Engineer: The target is a YdhG-like domain-containing protein from Lactobacillaceae, with this sequence: MEEMPMAEHLDADLAVLTPYLEKLGATPHRAQLITLLNWVHTTFPQLKARVAWNQPMFTDHDTFIIGFSTAKDHLNIALESHTLDSYRNAITAAGDKTTKMLWQVAFDAPINHKLLAEIIQYNMTTKQTMTTFWRP

The starting binder is this nanobody: QWQLVESGGGLVQAGGSLRLSCTASGFALEDFFNGWYRQTAGNEREWVAFITATRVIKYADSVKGRFTISRDNAKNTVYLQMNSLKPEDTAVYYCAAFRFTENGVYEYWGQGTPVTVSS

Here is the predicted structure of the unmutated complex.
Amino acid sequence: MEEMPMAEHLDADLAVLTPYLEKLGATPHRAQLITLLNWVHTTFPQLKARVAWNQPMFTDHDTFIIGFSTAKDHLNIALESHTLDSYRNAITAAGDKTTKMLWQVAFDAPINHKLLAEIIQYNMTTKQTMTTFWRP
Amino acid sequence: QWQLVESGGGLVQAGGSLRLSCTASGFALEDFFNGWYRQTAGNEREWVAFITATRVIKYADSVKGRFTISRDNAKNTVYLQMNSLKPEDTAVYYCAAFRFTENGVYEYWGQGTPVTVSS
Repeated sequence: MEEMPMAEHLDADLAVLTPYLEKLGATPHRAQLITLLNWVHTTFPQLKARVAWNQPMFTDHDTFIIGFSTAKDHLNIALESHTLDSYRNAITAAGDKTTKMLWQVAFDAPINHKLLAEIIQYNMTTKQTMTTFWRP
Repeated sequence: QWQLVESGGGLVQAGGSLRLSCTASGFALEDFFNGWYRQTAGNEREWVAFITATRVIKYADSVKGRFTISRDNAKNTVYLQMNSLKPEDTAVYYCAAFRFTENGVYEYWGQGTPVTVSS
């Protein structure tokens, strides 16, 4: 089992994210991020990717669903405070850290894909009829 | 076989109450994102209420204070208690269960149970 993803091929449907990823440089952490971005696209193909606020984001009908960025030692998963407040206990019980707007996963820790998928579905569901990019 | 079966729909006067039930067979609802959705003719299904695998409970604004979702793990059943019903609550109501895995999301839907609220 590989401890670090070696795949660096971004899904062609995510080409809009290429300028951001090129700025990161060819590092193992970029490869891990690419693997995760591809997973989101494969798991939730209805979401549209963009770069906004200096990070990759996925949207549904022009509403914010989830964003991603990297720091030196961890991956940042960006969420609105509403969603993090609802899921903070589950995230910390899974062994990860949170801030007001971020779920933080150490690069040497596994991604909790089940929880991530639940949170994405939570946002898609609760924002189904919203017409603004951010929750009011 | 993995199945969801709704029951409890029917005709009711405005201001009345109904309790919808959704019983799962083949899997434990407790481990799933369980939701109630509704659909009127010519429109997409819209969410009404859900209770998640991590026990987060939410309601659509149009039903807050009137509807209550609950789950009885021993009966493997999710309920939607609908009070103070209005004609605009008329719809086919669907139970859904979403299973989240590292390889994808799997959706299971019931057959639907019609609810008609007369004025």

Analyst: All structures and binding outcomes here are computed predictions, not laboratory measurements.

Engineer: Numbering each chain sequentially, the first design changes the binder's leucine 29 to phenylalanine and threonine 101 to valine. What happens?

Analyst: The pair is predicted to be neutral, so the starting binder remains the parent sequence. Position 29, in CDR1, has no lasting contact with either side chain. In CDR3, Thr101 grazes the target's Trp39 and Lys114, and valine grazes only Lys114. Binder Glu102 gains a hydrogen bond to target His113, without evident benefit.

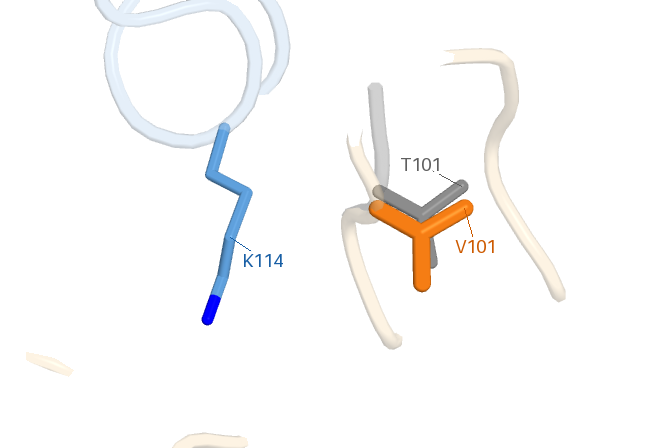
Threonine 101 to valine beside target Lys114, with the old side chain gray, the new one orange and the target blue. These views use one predicted model apiece and draw its polar contacts as dashes; the description keeps to bonds found in a majority of the models.

Engineer: What about phenylalanine 33 to threonine, in CDR1?

Analyst: That is predicted to diminish binding sharply, and it is dropped. Phe33 rests against target Gln121, whereas the threonine design cannot be placed reliably on the target. A small polar side chain probably cannot supply the surface that the ring offers.

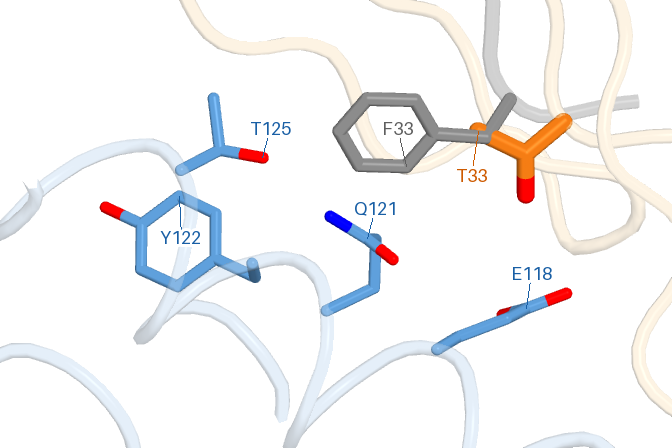
Phenylalanine 33 to threonine, with target Glu118, Gln121, Tyr122 and Thr125.

Engineer: And threonine 54 to tyrosine, in CDR2?

Analyst: It is expected to enhance affinity greatly, and this design becomes the parent sequence. Thr54 touches and hydrogen-bonds to target Glu118. Tyrosine gives up that bond but lies against the target's Ala90, Lys114, Leu115 and Glu118, while the backbone of binder Ala53 picks up a hydrogen bond to Glu118. The broader contact, the new backbone bond or both may account for the gain.

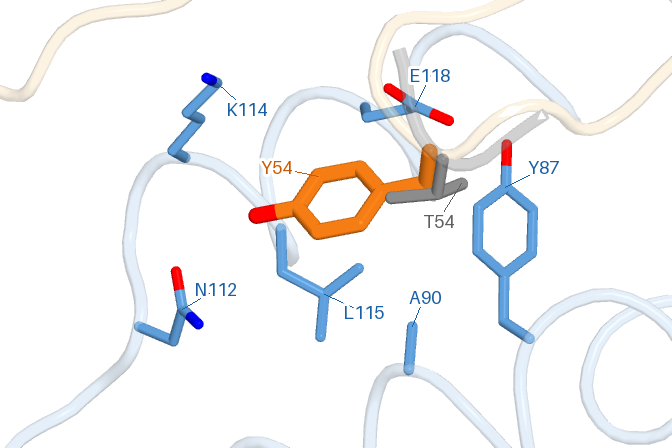
Threonine 54 to tyrosine, with target Ala90, Lys114, Leu115 and Glu118.

Engineer: In the same loop, how do threonine 52 to lysine and alanine 53 to leucine fare?

Analyst: Together they are predicted to be strongly deleterious, so neither is kept. In the parent sequence, Thr52 and the Ala53 backbone both hydrogen-bond to target Glu118, and Thr52 also sits against it. The new design has no dependable binding arrangement. Lysine could pair with glutamate in principle, but the larger side chains may crowd this close approach. Either could be responsible.

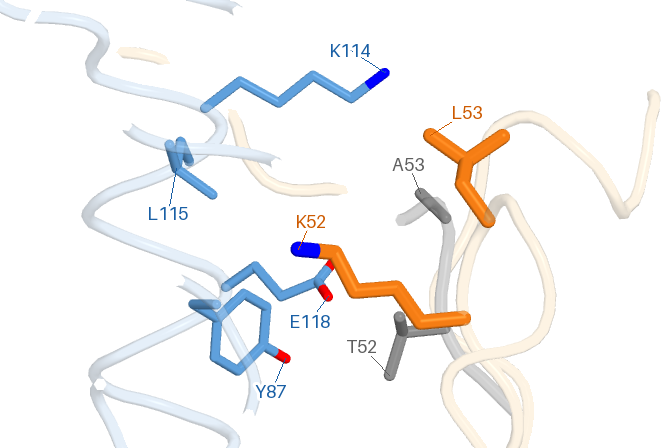
Threonine 52 to lysine and alanine 53 to leucine, overlaid on the earlier design's pose near target Tyr87, Lys114, Leu115 and Glu118.

Engineer: What does lysine 58 to tryptophan do?

Analyst: It is expected to reduce affinity severely, and the parent sequence stands. Lys58, in CDR2, lies against target Tyr122, but with tryptophan no convincing complex emerges. The rigid double ring may not fit where a flexible chain does.

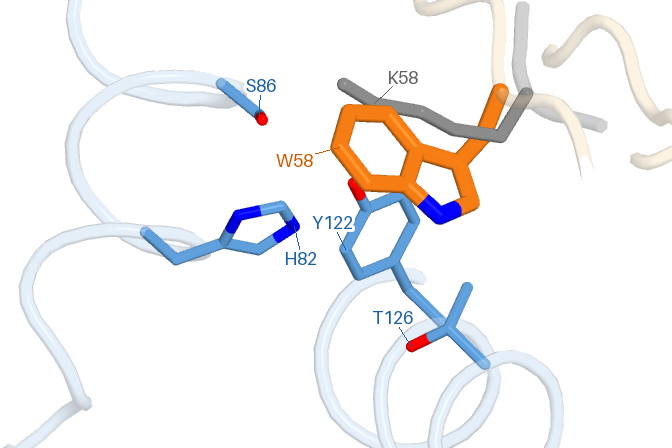
Lysine 58 to tryptophan, with target His82, Ser86, Tyr122 and Thr126.

Engineer: And lysine 58 to isoleucine?

Analyst: Predicted binding is essentially unchanged, so lysine stays. Isoleucine keeps the contact with target Tyr122 and adds target Thr126, while binder Phe50 loses its contacts with those same residues. This looks like an even trade, and suggests that the positive charge is dispensable.

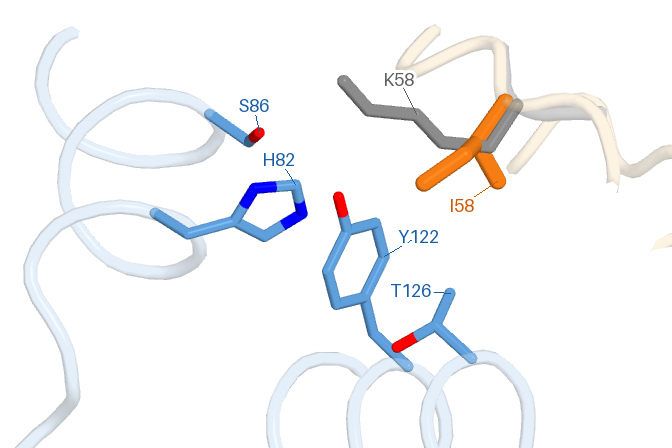
Lysine 58 to isoleucine, with target His82, Ser86, Tyr122 and Thr126.

Engineer: In CDR3, what comes of glutamate 107 to tyrosine?

Analyst: This substitution is predicted to boost binding and joins Tyr54 in the parent sequence. Glutamate has no consistent partner, whereas tyrosine leans on target Gln121 and hydrogen-bonds to it. Binder Glu102 also settles against target His113. Tyrosine plausibly suits a glutamine because it offers both a flat surface and a hydroxyl for the amide.

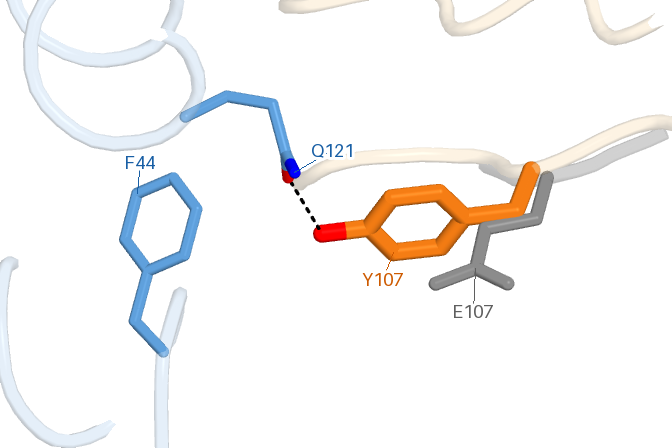
Glutamate 107 to tyrosine, with target Phe44 and Gln121.

Engineer: How about phenylalanine 33 to tryptophan together with lysine 58 to glycine?

Analyst: The combination is predicted to be beneficial, and both enter the parent sequence. At this stage Phe33 touches the target's Glu118 and Gln121, and tryptophan extends that contact along the helix to Tyr122 and Thr125. Glycine gives up the lysine's contact with target Tyr122 and a hydrogen bond it has formed to target Ser86. In the framework, binder Trp47 gains contact with target Gln128. The larger ring is an appealing explanation, but this design cannot separate the two substitutions.

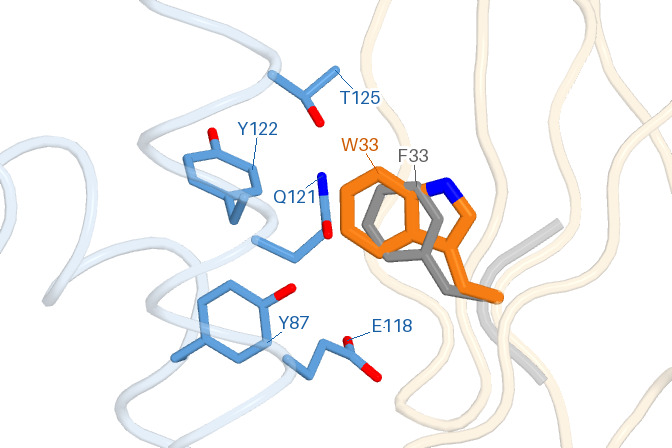
Phenylalanine 33 to tryptophan, with target Glu118, Gln121, Tyr122 and Thr125.

Engineer: What follows from valine 56 to tryptophan, in CDR2?

Analyst: Affinity is expected to be greatly reduced, so valine is retained. Val56 nestles against the target's Ser86, Tyr87 and Tyr122. Tryptophan keeps the first two and adds a hydrogen bond to the Ser86 backbone, but loses Tyr122. A compact side chain seems to fit better between these helices, and the extra hydrogen bond does not compensate.

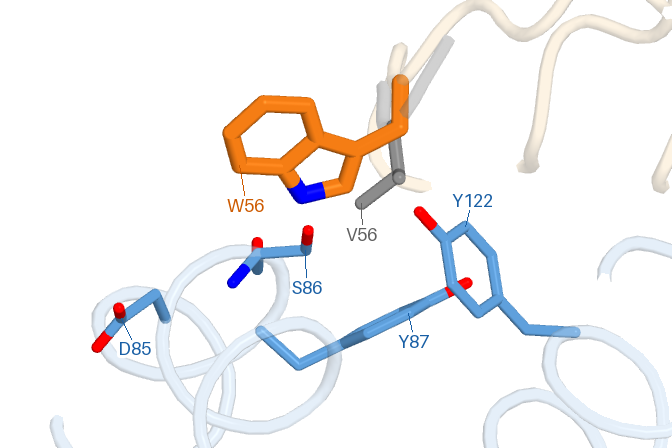
Valine 56 to tryptophan, with target Asp85, Ser86, Tyr87 and Tyr122.

Engineer: What about tryptophan 33 to phenylalanine with tyrosine 54 to serine?

Analyst: That design is predicted to diminish binding and is set aside. Phenylalanine holds on to the target's Gln121 and Thr125 but no longer reaches Glu118 or Tyr122. Serine loses the tyrosine's spread over target Ala90, Lys114 and Leu115, instead touching Tyr87 and hydrogen-bonding to Glu118. Both side chains shrink, so this result alone cannot assign the loss.

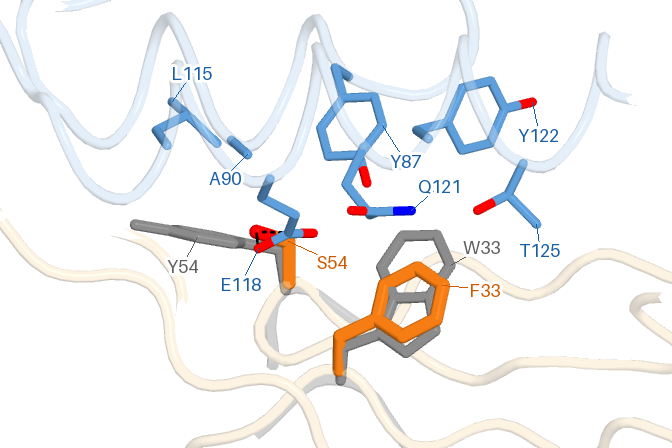
Tyrosine 54 to serine and tryptophan 33 to phenylalanine, with target Tyr87, Ala90, Leu115, Glu118, Gln121, Tyr122 and Thr125.

Engineer: And phenylalanine 98 to tyrosine, in CDR3?

Analyst: It is predicted to be neutral, leaving the parent sequence as it is. Either ring rests on target Gln121, and the added hydroxyl finds no hydrogen-bond partner on the target.

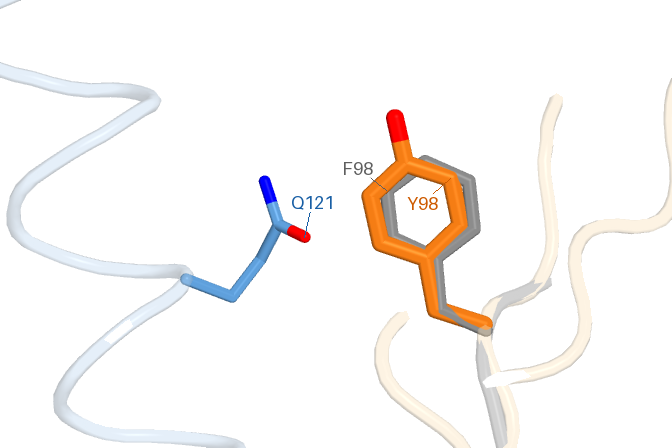
Phenylalanine 98 to tyrosine, with target Gln121.

Engineer: How does threonine 101 to glutamine fare?

Analyst: No real change in affinity is expected, and threonine stays. Both side chains only brush target Trp39. Like the earlier design carrying valine here, this suggests that the position contributes little.

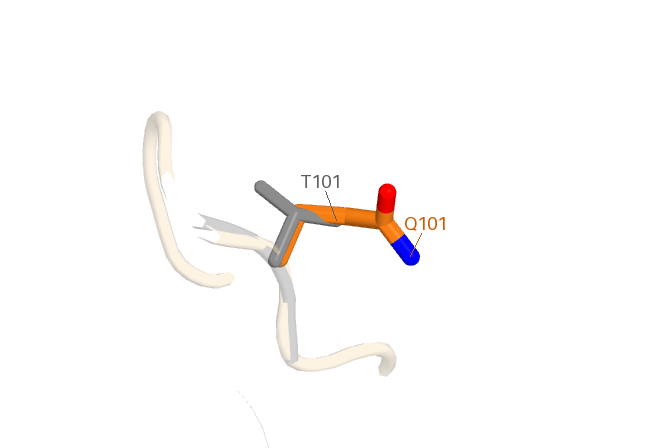
Threonine 101 to glutamine, with no target residue near enough to be drawn.

Engineer: What does tyrosine 54 to serine do on its own?

Analyst: Alone it is predicted to be neutral, and the parent sequence keeps tyrosine. Serine exchanges the ring's contacts with target Ala90, Lys114, Leu115 and Glu118 for a hydrogen bond to Glu118, while binder Tyr107 gains packing against target Gln121. This points to tryptophan 33 to phenylalanine as the cause of the earlier pair's loss, at least alongside Ser54.

It also means that the ring at 54 is not essential in this parent sequence, despite its large earlier advantage over threonine. The intervening substitutions may matter, but the contacts do not explain the difference.

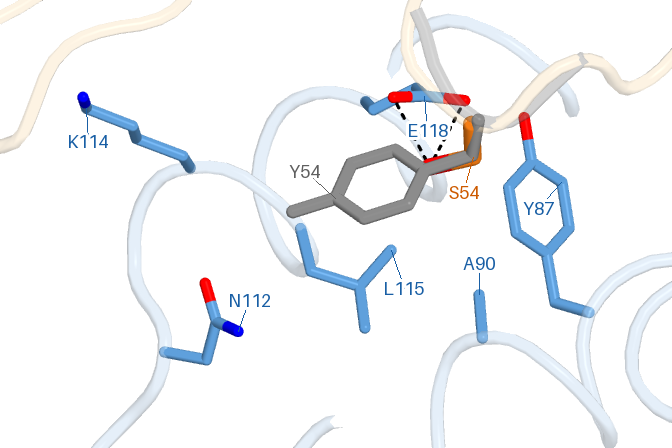
Tyrosine 54 to serine, with target Ala90, Lys114, Leu115 and Glu118.

Engineer: What happens with phenylalanine 50 to threonine and tyrosine 107 to isoleucine?

Analyst: They are predicted to be highly deleterious and are not carried forward. Phe50, in CDR2, covers the target's Tyr122, Thr125 and Thr126, while threonine scarcely reaches Thr125. Isoleucine loses the tyrosine's hydrogen bond to target Gln121. The binder's framework also loses hydrogen bonds, from Arg45 and Trp47 to target Gln128 and from Trp47 to the target's Thr125 backbone, although binder Tyr54 gains contact with target Tyr87. The framework edge of the interface appears to loosen, and either substitution could contribute.

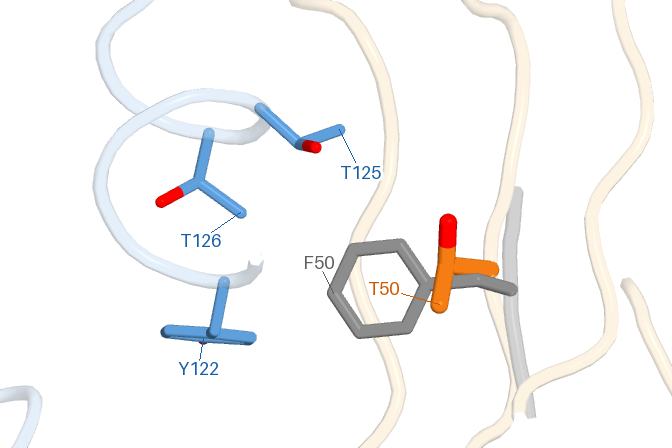
Phenylalanine 50 to threonine, with target Tyr122, Thr125 and Thr126.

Engineer: And valine 105 to alanine, in CDR3?

Analyst: Affinity is expected to hold steady, so valine remains. Alanine still touches target Phe44, which suggests that a small nonpolar side chain is enough there.

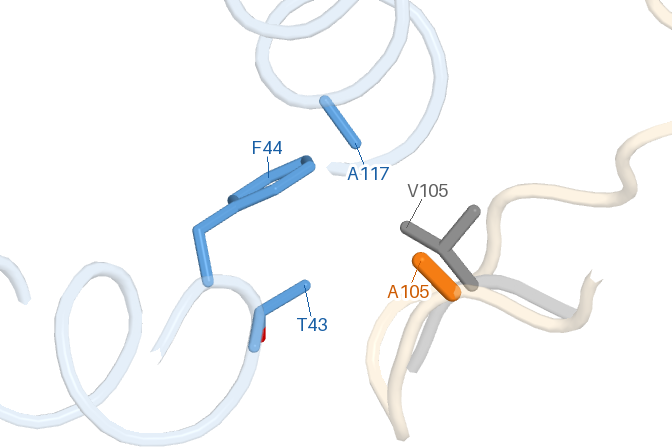
Valine 105 to alanine, with target Thr43, Phe44 and Ala117.

Engineer: Which design is best overall?

Analyst: The one combining phenylalanine 33 to tryptophan, threonine 54 to tyrosine, lysine 58 to glycine and glutamate 107 to tyrosine. It is predicted to bind far better than the starting nanobody, with a confidently modelled interface. Its sequence is: QWQLVESGGGLVQAGGSLRLSCTASGFALEDFWNGWYRQTAGNEREWVAFITAYRVIGYADSVKGRFTISRDNAKNTVYLQMNSLKPEDTAVYYCAAFRFTENGVYYYWGQGTPVTVSS

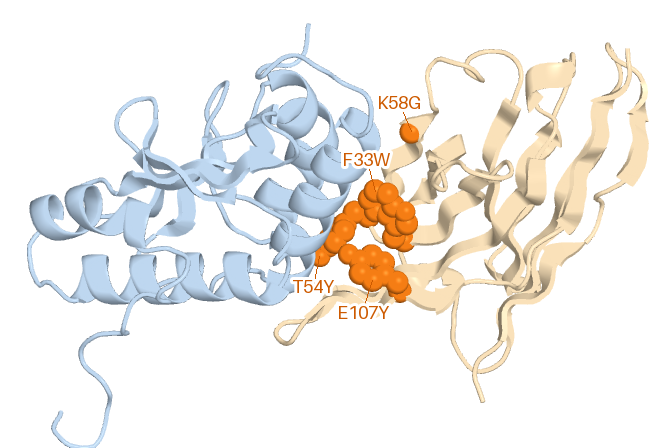
The whole final complex, with the target pale blue, the binder pale orange and the side chains that differ from the start as orange spheres.

Engineer: What does this target want from a binder?

Analyst: The predictions favor aromatic side chains along the target helix running from Lys114 to Thr126. The binder's Trp33, Phe50, Phe98 and Phe100 cover it, with tryptophan apparently preferred at 33 and tyrosine equally acceptable at 98. Hydrogen bonds surround these rings: binder Thr52 to target Glu118, binder Tyr107 to target Gln121, and the binder's Glu102 backbone to target Trp39. The framework takes part too, with Glu44 and the Arg45 and Trp47 backbones bonding to target Gln128.

Elsewhere on the binder, they favor a compact valine at 56 and tyrosine at 54, where serine also serves in the final background. Positions 101 and 105 tolerate the substitutions tried, and 58 accepts lysine, isoleucine or, alongside Trp33, glycine. They disfavor tryptophan at 56 or 58, threonine at 33, lysine at 52 paired with leucine at 53, and removing the rings at 50 and 107 together.